Design review: a nanobody against a CarD-family transcriptional regulator from Micrococcales

The surface covered here belongs to a bacterial transcriptional regulator of the CarD family, a group known for binding RNA polymerase. The chain shown may be one domain of the full protein.

Target sequence: MQQSHVVGHTLVYPHHGAVTITAIDVKKIGGVERTWLTLQPLLNELSIQIPADQLSEIGVRELIDRDGIESLIQILQEEFTEEPGNWSRRFKANGEKLASGSVHRVGEVVRDLWRRSQGAKLSTGEKAMYQRASGILVTEFALARGISETEAYEEVERILAGEKITV

The binder is a nanobody of 120 residues, numbered sequentially along the chain rather than by an antibody scheme.

Starting design: QVQLVETGGGLVQAGGSLRLSCAASGNISSIYSIGWFRQAPGKQRELVAAISNRGVLMYADSVKGRFTISRDNTKGSVYLQMNSLKPEDTAVYYCAAFTWEYLEPSVDYWGRGTQVTVSS

In silico complex, binder last:
């Protein structure tokens, strides 16, 4: 069923994370009349304007639900991350996961970098990637759980450390 | 490789307009998005506006409503129309290109920059 979007609704935009619809306009550009959404990311001071018919192709989606939260917790607690010792390959693979638009793939990046940081220092690039991945994850987790970002950050760290968290 | 050349910078009075142009050459088939960053003295470089090959537009909140980014599909040039200019818009403006679907985390190619100076 096609869902009608309204101002104030929160969606998830790949790489930018949670966004709020701030305007819906019908515009004629290049002779074509289209519905345009203005999206405001929660994590930065950008305004994104996108034709409504491009949302699916770009991978814009709804917030994860309870099952999505449970899957995310399982991913964050998954035991094994194989590190073949090739920094460039790991860094590239993590970048691709961030670009995927999946909070679960972002969760894999957060998990792997967090665990690496427990045993070794992260490179400058890895620290930046961790900060971005954590921001995206924590923001969506907080919204999906209905808790503050501070609470979400703390819960995610407890989950990563192996604690049981009830959804 | 990709080369980006900016033109259209200069000196303008507050309230005036300028139009920046970015011409891309080289292996441009790999370019997904083109945008404009700016850097004022003593400040970090910041995204101003970007346009993707899917038509997605991005604007910094500080320029929304005053600046318009557009693309000439026949020439592959990207333009930044800057209206209602303010002294705080004074900066070096850089054309930037991305070879992947997203504008962040990093720019793949930078132009050399063009100075925009807005006098009060």
């Amino acid at each position: 069923m096609q869902q009608s979007h309204v101002v104030g609704h929160t969606l998830v935009y790949p790489h930018h994370g949670a966004v709020t619809i701030t305007a819906i306009d019908v515009k004629k550009i290049g002779g074509v009349e289209r519905t345009w959404l203005t999206l405001q990311p929660l994590l930065n001071e950008l305004s994104i304007q996108i034709p409504a018919d491009q949302l699916s192709e770009i991978g814009v989606r709804e917030l994860i639900d309870r099952d999505g939260i449970e899957s995310l917790i399982q991913i964050l607690q998954e035991e094994f991350t194989e590190e073949p010792g090739n920094w460039s390959r790991r860094f590239k693979a993590n970048g691709e996961k961030l670009a995927s638009g999946s909070v679960h793939r972002v969760g894999e990046v957060v998990r792997d970098l967090w665990r690496r940081s427990q045993g070794a220092k992260l490179s400058t690039g890895e620290k930046a990637m961790y900060q971005r991945a954590s921001g995206i994850l924590v923001t969506e987790f907080a919204l999906a759980r209905g808790i503050s970002e501070t609470e979400a950050y703390e819960e995610v760290e407890r989950i990563l450390a192996g604690e049981k968290i009830t959804v | 490789q990709v080369q980006l050349v900016e033109t259209g910078g200069g000196l303008v009075q507050a309230g005036g307009s300028l139009r920046l142009s970015c011409a891309a050459s080289g292996n441009i088939s790999s370019i997904y998005s083109i945008g404009w960053f700016r850097q004022a003295p003593g400040k970090q470089r910041e995204l101003v506006a970007a346009i993707s090959n899917r038509g997605v537009l991005m604007y910094a909140d500080s320029v929304k409503g005053r600046f318009t980014i557009s693309r000439d599909n026949t020439k592959g040039s990207v333009y930044l129309q800057m209206n209602s200019l303010k002294p705080e818009d004074t900066a070096v403006y850089y054309c930037a290109a991305f070879t992947w679907e997203y504008l962040e985390p990093s720019v793949d190619y930078w132009g050399r920059g063009t100075q925009v100076t807005v006098s009060s």

The binder lies along a target strand running from L46 to P51, with H15 and H16 at one end and the helix residues E57 and I58 at the other. The strand offers backbone groups for hydrogen bonding and a mostly greasy face. In the starting design, CDR2 did most of the work. The binder's R54 formed a salt bridge with the target's E57, V56 sat between I50 and I58, and M58 rested on H16 and I48. Binder residues L57, Y59 and D61 paired backbone to backbone with Q49, S47 and E45. From CDR3, Y102 reached P14 and H15. All structures and rankings here are computed predictions, not measurements, so whether any design truly binds is unknown.

1. The first variant combined N53G in CDR2 with E101T in CDR3. Neither N53 nor E101 had held a steady contact with the target. The pair ranked better than the starting design, and both edits were carried forward. G53 still touched nothing, while T101 came close to H15. Nearby, W100 now lay against H16 and L46, and L103 gained a backbone pairing with H15. Losing a charge at 101 may have let the loop settle closer, but the two edits were not separated.

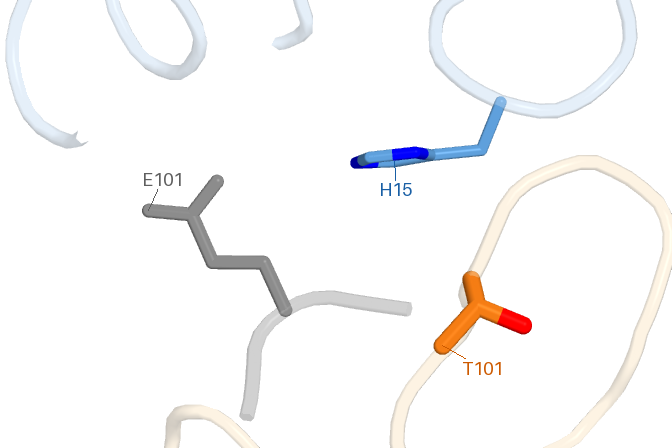
Close-up of E101T beside the target's H15, with the old side chain in gray, the new one in orange and the target in blue. The close-ups each come from a single predicted structure, whose polar contacts are dashed; the description keeps to bonds found in a majority of the models.

2. Next came M58S in CDR2 with L103R in CDR3. M58 had rested on H16 and I48; L103 paired with the backbone of H15 and touched H16 and L43. This variant ranked worse, so the best design so far stayed in place. R103 kept all of its predecessor's contacts, whereas S58 only grazed S47 and I48. The likelier cost is therefore at 58, where a small polar side chain replaced a long greasy one, though the pairing leaves this open.

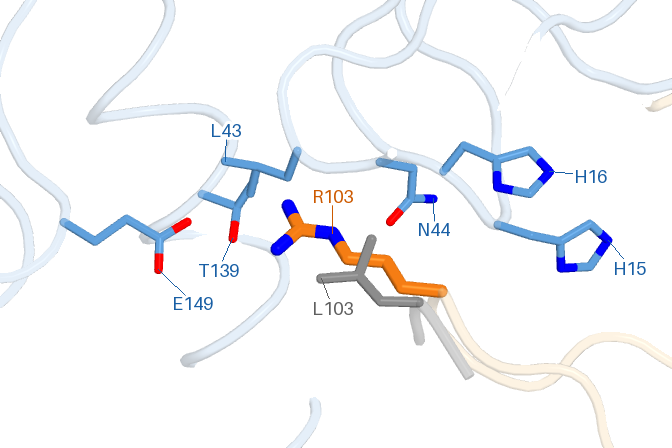
Close-up of L103R among the target's H15, H16 and L43.

3. V56Y and Y59R both fell in CDR2. V56 had filled the space between the target's I50 and I58, and Y59 paired with the backbone of S47 while its ring covered Q49. The variant was predicted to impair binding severely, and neither edit was kept. The model could not place it reliably, so no new contacts can be read. A bulky ring may not fit where valine did, but the added charge at 59 could equally be to blame.

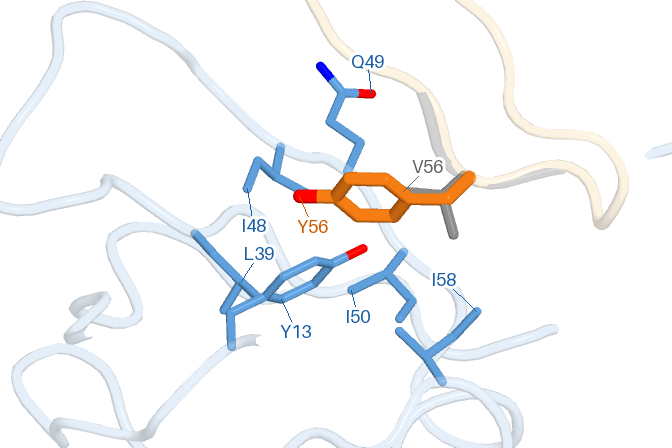
Close-up of V56Y near the target's I48, I50 and I58.

4. Y59W was tried with Y102G. Y59 had the S47 pairing and the Q49 contact just described, and Y102 lay against H15. The variant came out behind in the prediction, and the best design so far was unchanged. W59 kept the pairing and touched both S47 and Q49. G102 kept only a hydrogen bond from its own backbone to H15, while W100 lost L46 and L103 lost its pairing with H15. Since position 59 held up, the missing side chain at 102 is the likelier cause.

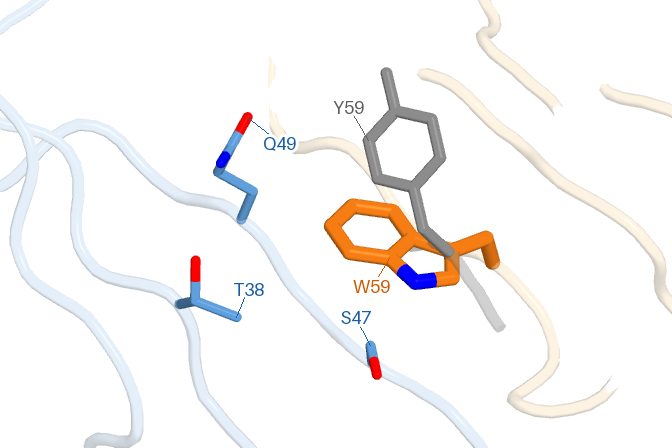
Close-up of Y59W beside the target's T38, S47 and Q49.

5. Two neighbors in the strand-pairing stretch changed together: L57R and Y59T. L57 had covered W36 with its side chain and paired with the backbone of Q49; Y59 did the same job at S47 and Q49. The prediction fell far behind, and both edits were dropped. With no trustworthy placement, the new contacts are unknown. Arginine swaps a greasy side chain for a charged one beside W36, which may have hurt, but Y59T cannot be excluded.

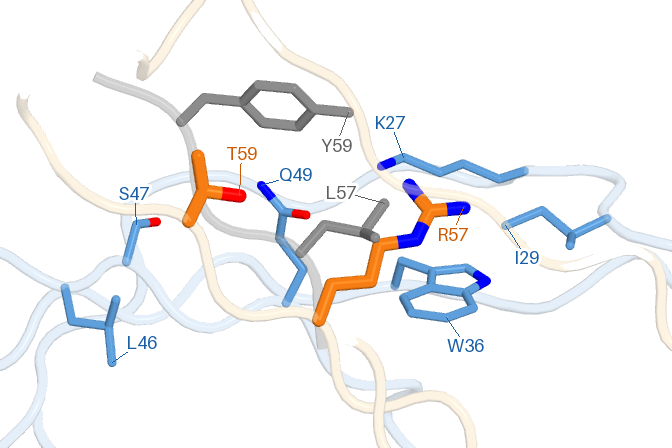
Close-up of L57R and Y59T near the target's W36, S47 and Q49.

6. L57M and M58W kept both positions hydrophobic. L57 had its place against W36 and its pairing with Q49, and M58 touched H16 and I48. Even so, the variant ranked far worse and was not carried forward. Its pose was too uncertain to interpret. Tryptophan's extra bulk at 58 is one possible reason, but the edits were never tested apart.

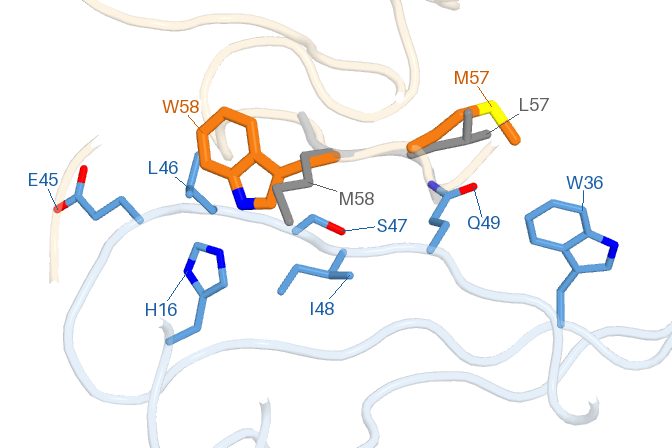
Close-up of L57M and M58W near the target's H16, W36, I48 and Q49.

7. M58E put a negative charge where methionine had met H16 and I48, while Y102M replaced the ring lying against H15. The variant ranked level with the best design so far, which was retained. E58 made only glancing contact with H16, S47 and I48. M102, however, touched H15 and also reached L98 and I136, and L103 gained R132. The new greasy contacts at 102 may have offset what was lost at 58.

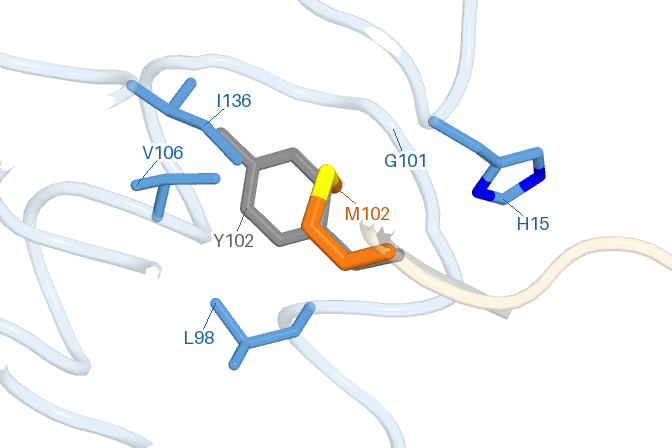
Close-up of Y102M among the target's H15, L98 and I136.

8. R54D and L57E brought two acids into CDR2. R54 had bridged to the target's E57 and covered I58, and the binder's L57 had W36 and the Q49 pairing. This variant was predicted to impair binding, so both edits were set aside. D54 kept I58 but lost the target's E57; the binder's new E57 kept its backbone pairing but left W36. An acid at 54 faces another acid on the target, so repulsion is a plausible contributor, alongside the lost greasy contact at 57.

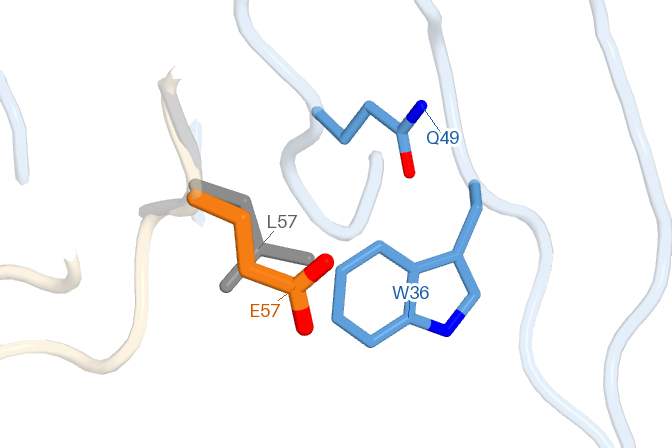
Close-up of L57E near the target's W36 and Q49.

9. In CDR3, T101Y was joined to L103G. T101 had merely approached H15, while L103 paired with its backbone and covered H16 and L43. The variant ranked worse, leaving the best design so far as it was. Y101 found no steady partner, and G103 kept the pairing but lost the side-chain contacts. W100 also came away from H15. Glycine has no side chain to cover H16 and L43, which probably accounts for part of the drop.

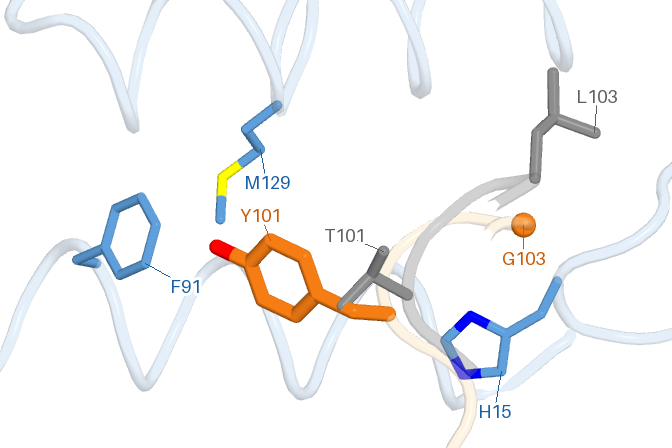
Close-up of T101Y and L103G near the target's H15.

10. L57I and W100Y were both modest changes on paper. L57 had W36 and the Q49 pairing; W100 lay across H15, H16 and L46. The variant nevertheless fell far behind in the prediction, and neither edit was adopted. Its placement was unreliable, so the new contacts cannot be described. Tyrosine's smaller ring may cover less of the W100 site, but the change at 57 is just as much a suspect.

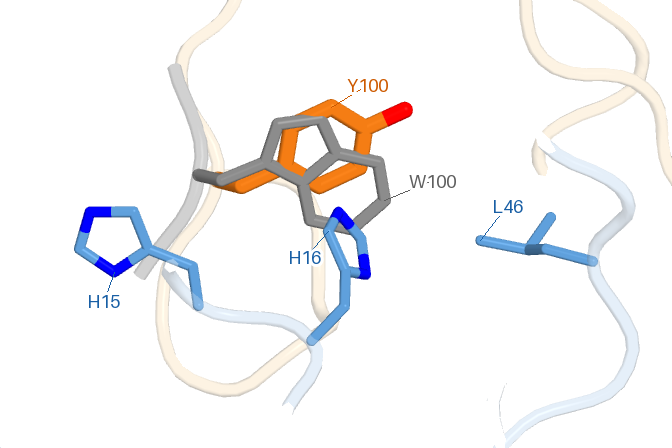
Close-up of W100Y beside the target's H15, H16 and L46.

11. R54Q removed the charge that bridged to the target's E57, and Y102F took the hydroxyl off the ring lying against H15. No real change in predicted binding followed, and the best design so far stood. Q54 still touched I58 but lost the target's E57. F102 kept H15 and added V138 and Y153. Those extra contacts for a greasy ring may have made up for the missing salt bridge.

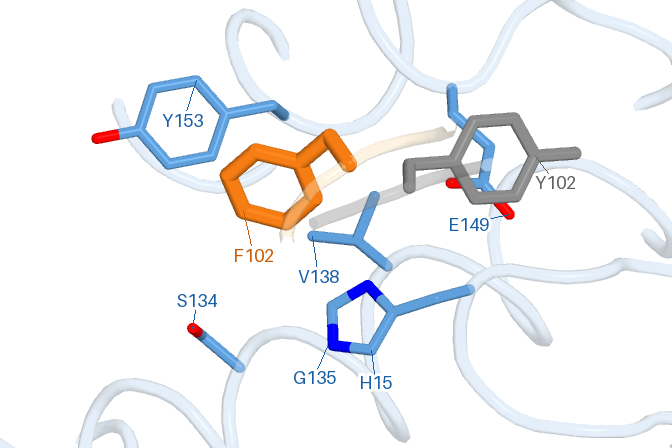
Close-up of Y102F near the target's H15, V138 and Y153.

12. I31N changed a CDR1 residue with no steady target contact, and Y102T replaced the ring against H15 with a much smaller side chain. The variant ranked better, and both edits joined the best design so far. N31 still touched nothing. T102 left H15, and its side chain hydrogen-bonded to the backbone of L98 and touched L98, R132 and I136; its own backbone bonded to R132. T101 now met A99, L103 met I136 and E104 met R132. Threonine is small and part greasy, part polar, which may suit this mixed site; I31N has no visible role.

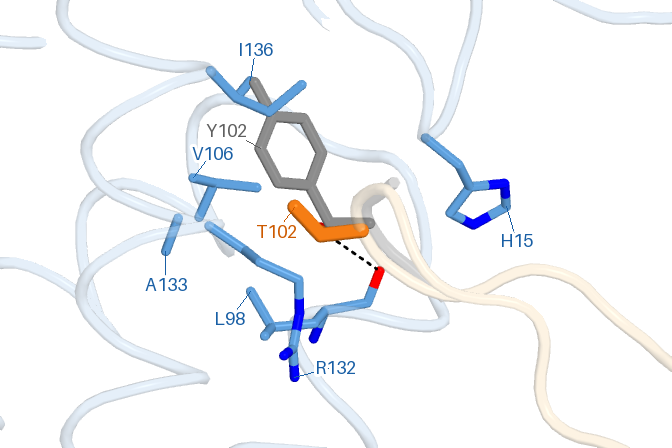
Close-up of Y102T among the target's L98, R132 and I136.

13. G55Y introduced a large ring where glycine had only skimmed W36 and Q49, and T102G removed the side chain that had bonded to L98 and touched R132 and I136. The variant came out behind, and neither edit was kept. Y55 hydrogen-bonded to R34 and covered R34, P51 and Q54, but the binder's R54 lost its contacts with Q54, E57 and I58. G102 retained only a backbone bond to H15. The new contacts at 55 evidently did not cover the losses, though the share due to each edit is unknown.

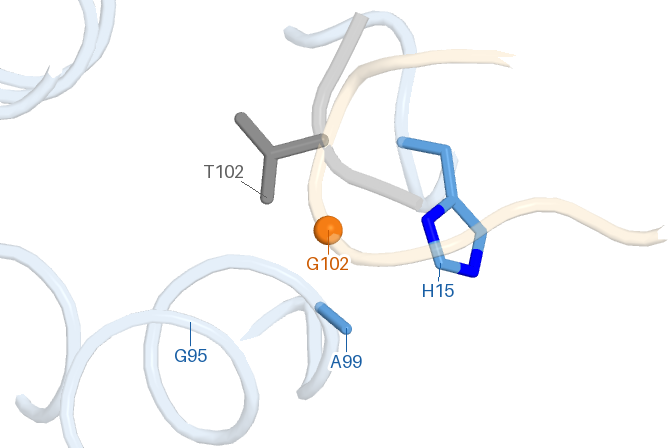
Close-up of T102G near the target's H15 and A99.

14. Y32D and S33E placed two negative charges in CDR1, at positions where neither old residue touched the target. The variant was predicted to improve binding, and both edits were carried forward. D32 and E33 made no steady contact either. The contacts do not explain the gain, and the separate effects are unknown.

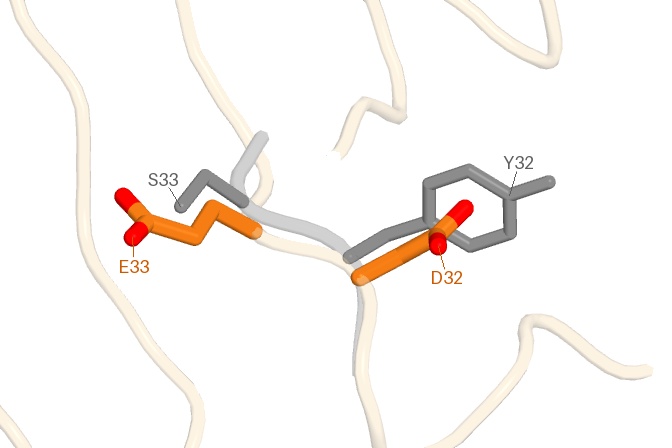
Close-up of Y32D and S33E in CDR1, with no target residue near enough to draw.

15. G55S was paired with Y59Q. G55 had skimmed W36, Q49 and P51, and Y59 had its S47 pairing and its cover over Q49. The variant ranked far worse, so the best design so far was retained. No dependable pose came out of the model. Both changes look mild, and the contacts offer no explanation for so large a drop.

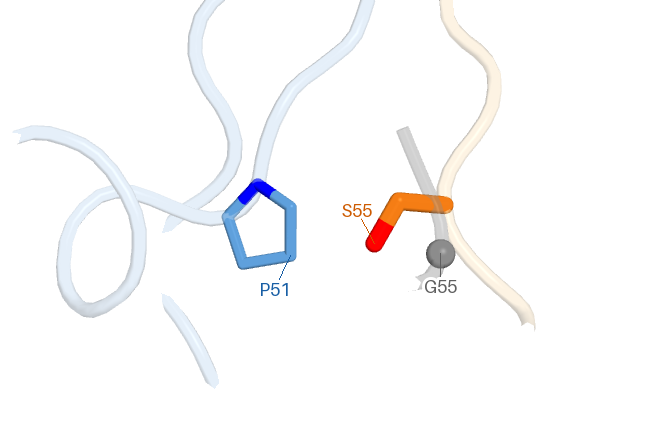
Close-up of G55S near the target's P51.

16. L57T and Y59E made both strand-pairing neighbors more polar. L57 had covered W36 and paired with Q49; Y59 had paired with S47 and covered Q49. The variant finished about level in the prediction, so it did not replace the best design so far. T57 kept its pairing and added another hydrogen bond to Q49, but gave up W36. E59 kept its pairing but no longer covered Q49, and V56 lost I58. The surviving backbone pairings and the added bond may have balanced the losses.

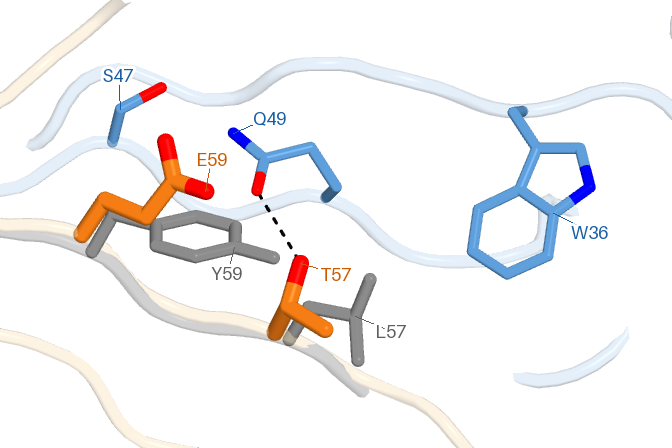
Close-up of L57T and Y59E beside the target's W36, S47 and Q49.

The overall best design carries I31N, Y32D, S33E, N53G, E101T and Y102T, and ranked far better than the starting design in the prediction.

Final design: QVQLVETGGGLVQAGGSLRLSCAASGNISSNDEIGWFRQAPGKQRELVAAISGRGVLMYADSVKGRFTISRDNTKGSVYLQMNSLKPEDTAVYYCAAFTWTTLEPSVDYWGRGTQVTVSS

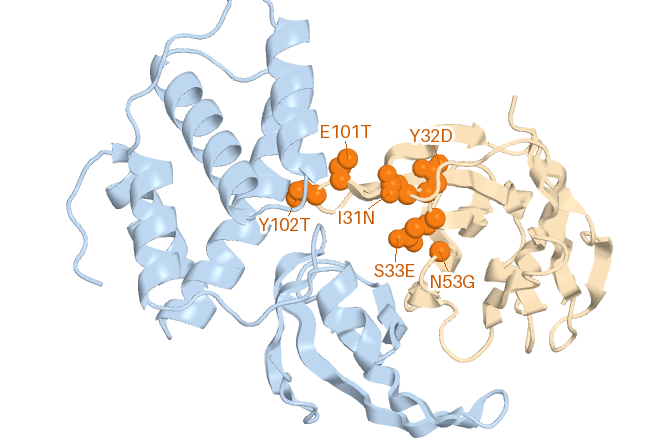
The whole final complex, with the target in pale blue, the binder in pale orange and the side chains that differ from the start as orange spheres.

What this target wants, as far as the predictions go, is a binder that pairs with its strand and closes over both ends. In CDR2, the backbones of L57 and Y59 pair with the target's Q49 and S47, helped by D61 at E45. The predictions favor leucine at 57, against W36: arginine, methionine and isoleucine all appeared in variants that fell far behind, and glutamate in one that ranked worse. Tyrosine is the safe choice at 59. Threonine at 57 and glutamate at 59 held level together, so neither site is rigid.

Around that core, keep a compact greasy residue at 56, between I50 and I58, and methionine at 58, near Y13, H16 and I48. Glutamate at 58 was tolerated alongside a change at 102, but serine and tryptophan came in losing pairs. At 54, arginine suits the acidic E57; glutamine held level in company, while aspartate is best avoided. Glycine at 55 is worth keeping, since both replacements ranked lower, though never alone.

In CDR3, favor tryptophan at 100, over H15, H16 and L46, and leucine at 103, which in the final model covers H16, L43, R132 and I136. A small, partly polar threonine at 102 fits the L98, R132 and I136 site; glycine there was in a losing pair both times. E104, never varied, forms a salt bridge with R132 and is worth leaving alone.

The gains that came with edits at 31, 32, 33 and 53 have no contact to account for them, so treat those positions as worth testing one at a time. Most edits here were made in pairs, and single changes would be the clearest way to check these lessons.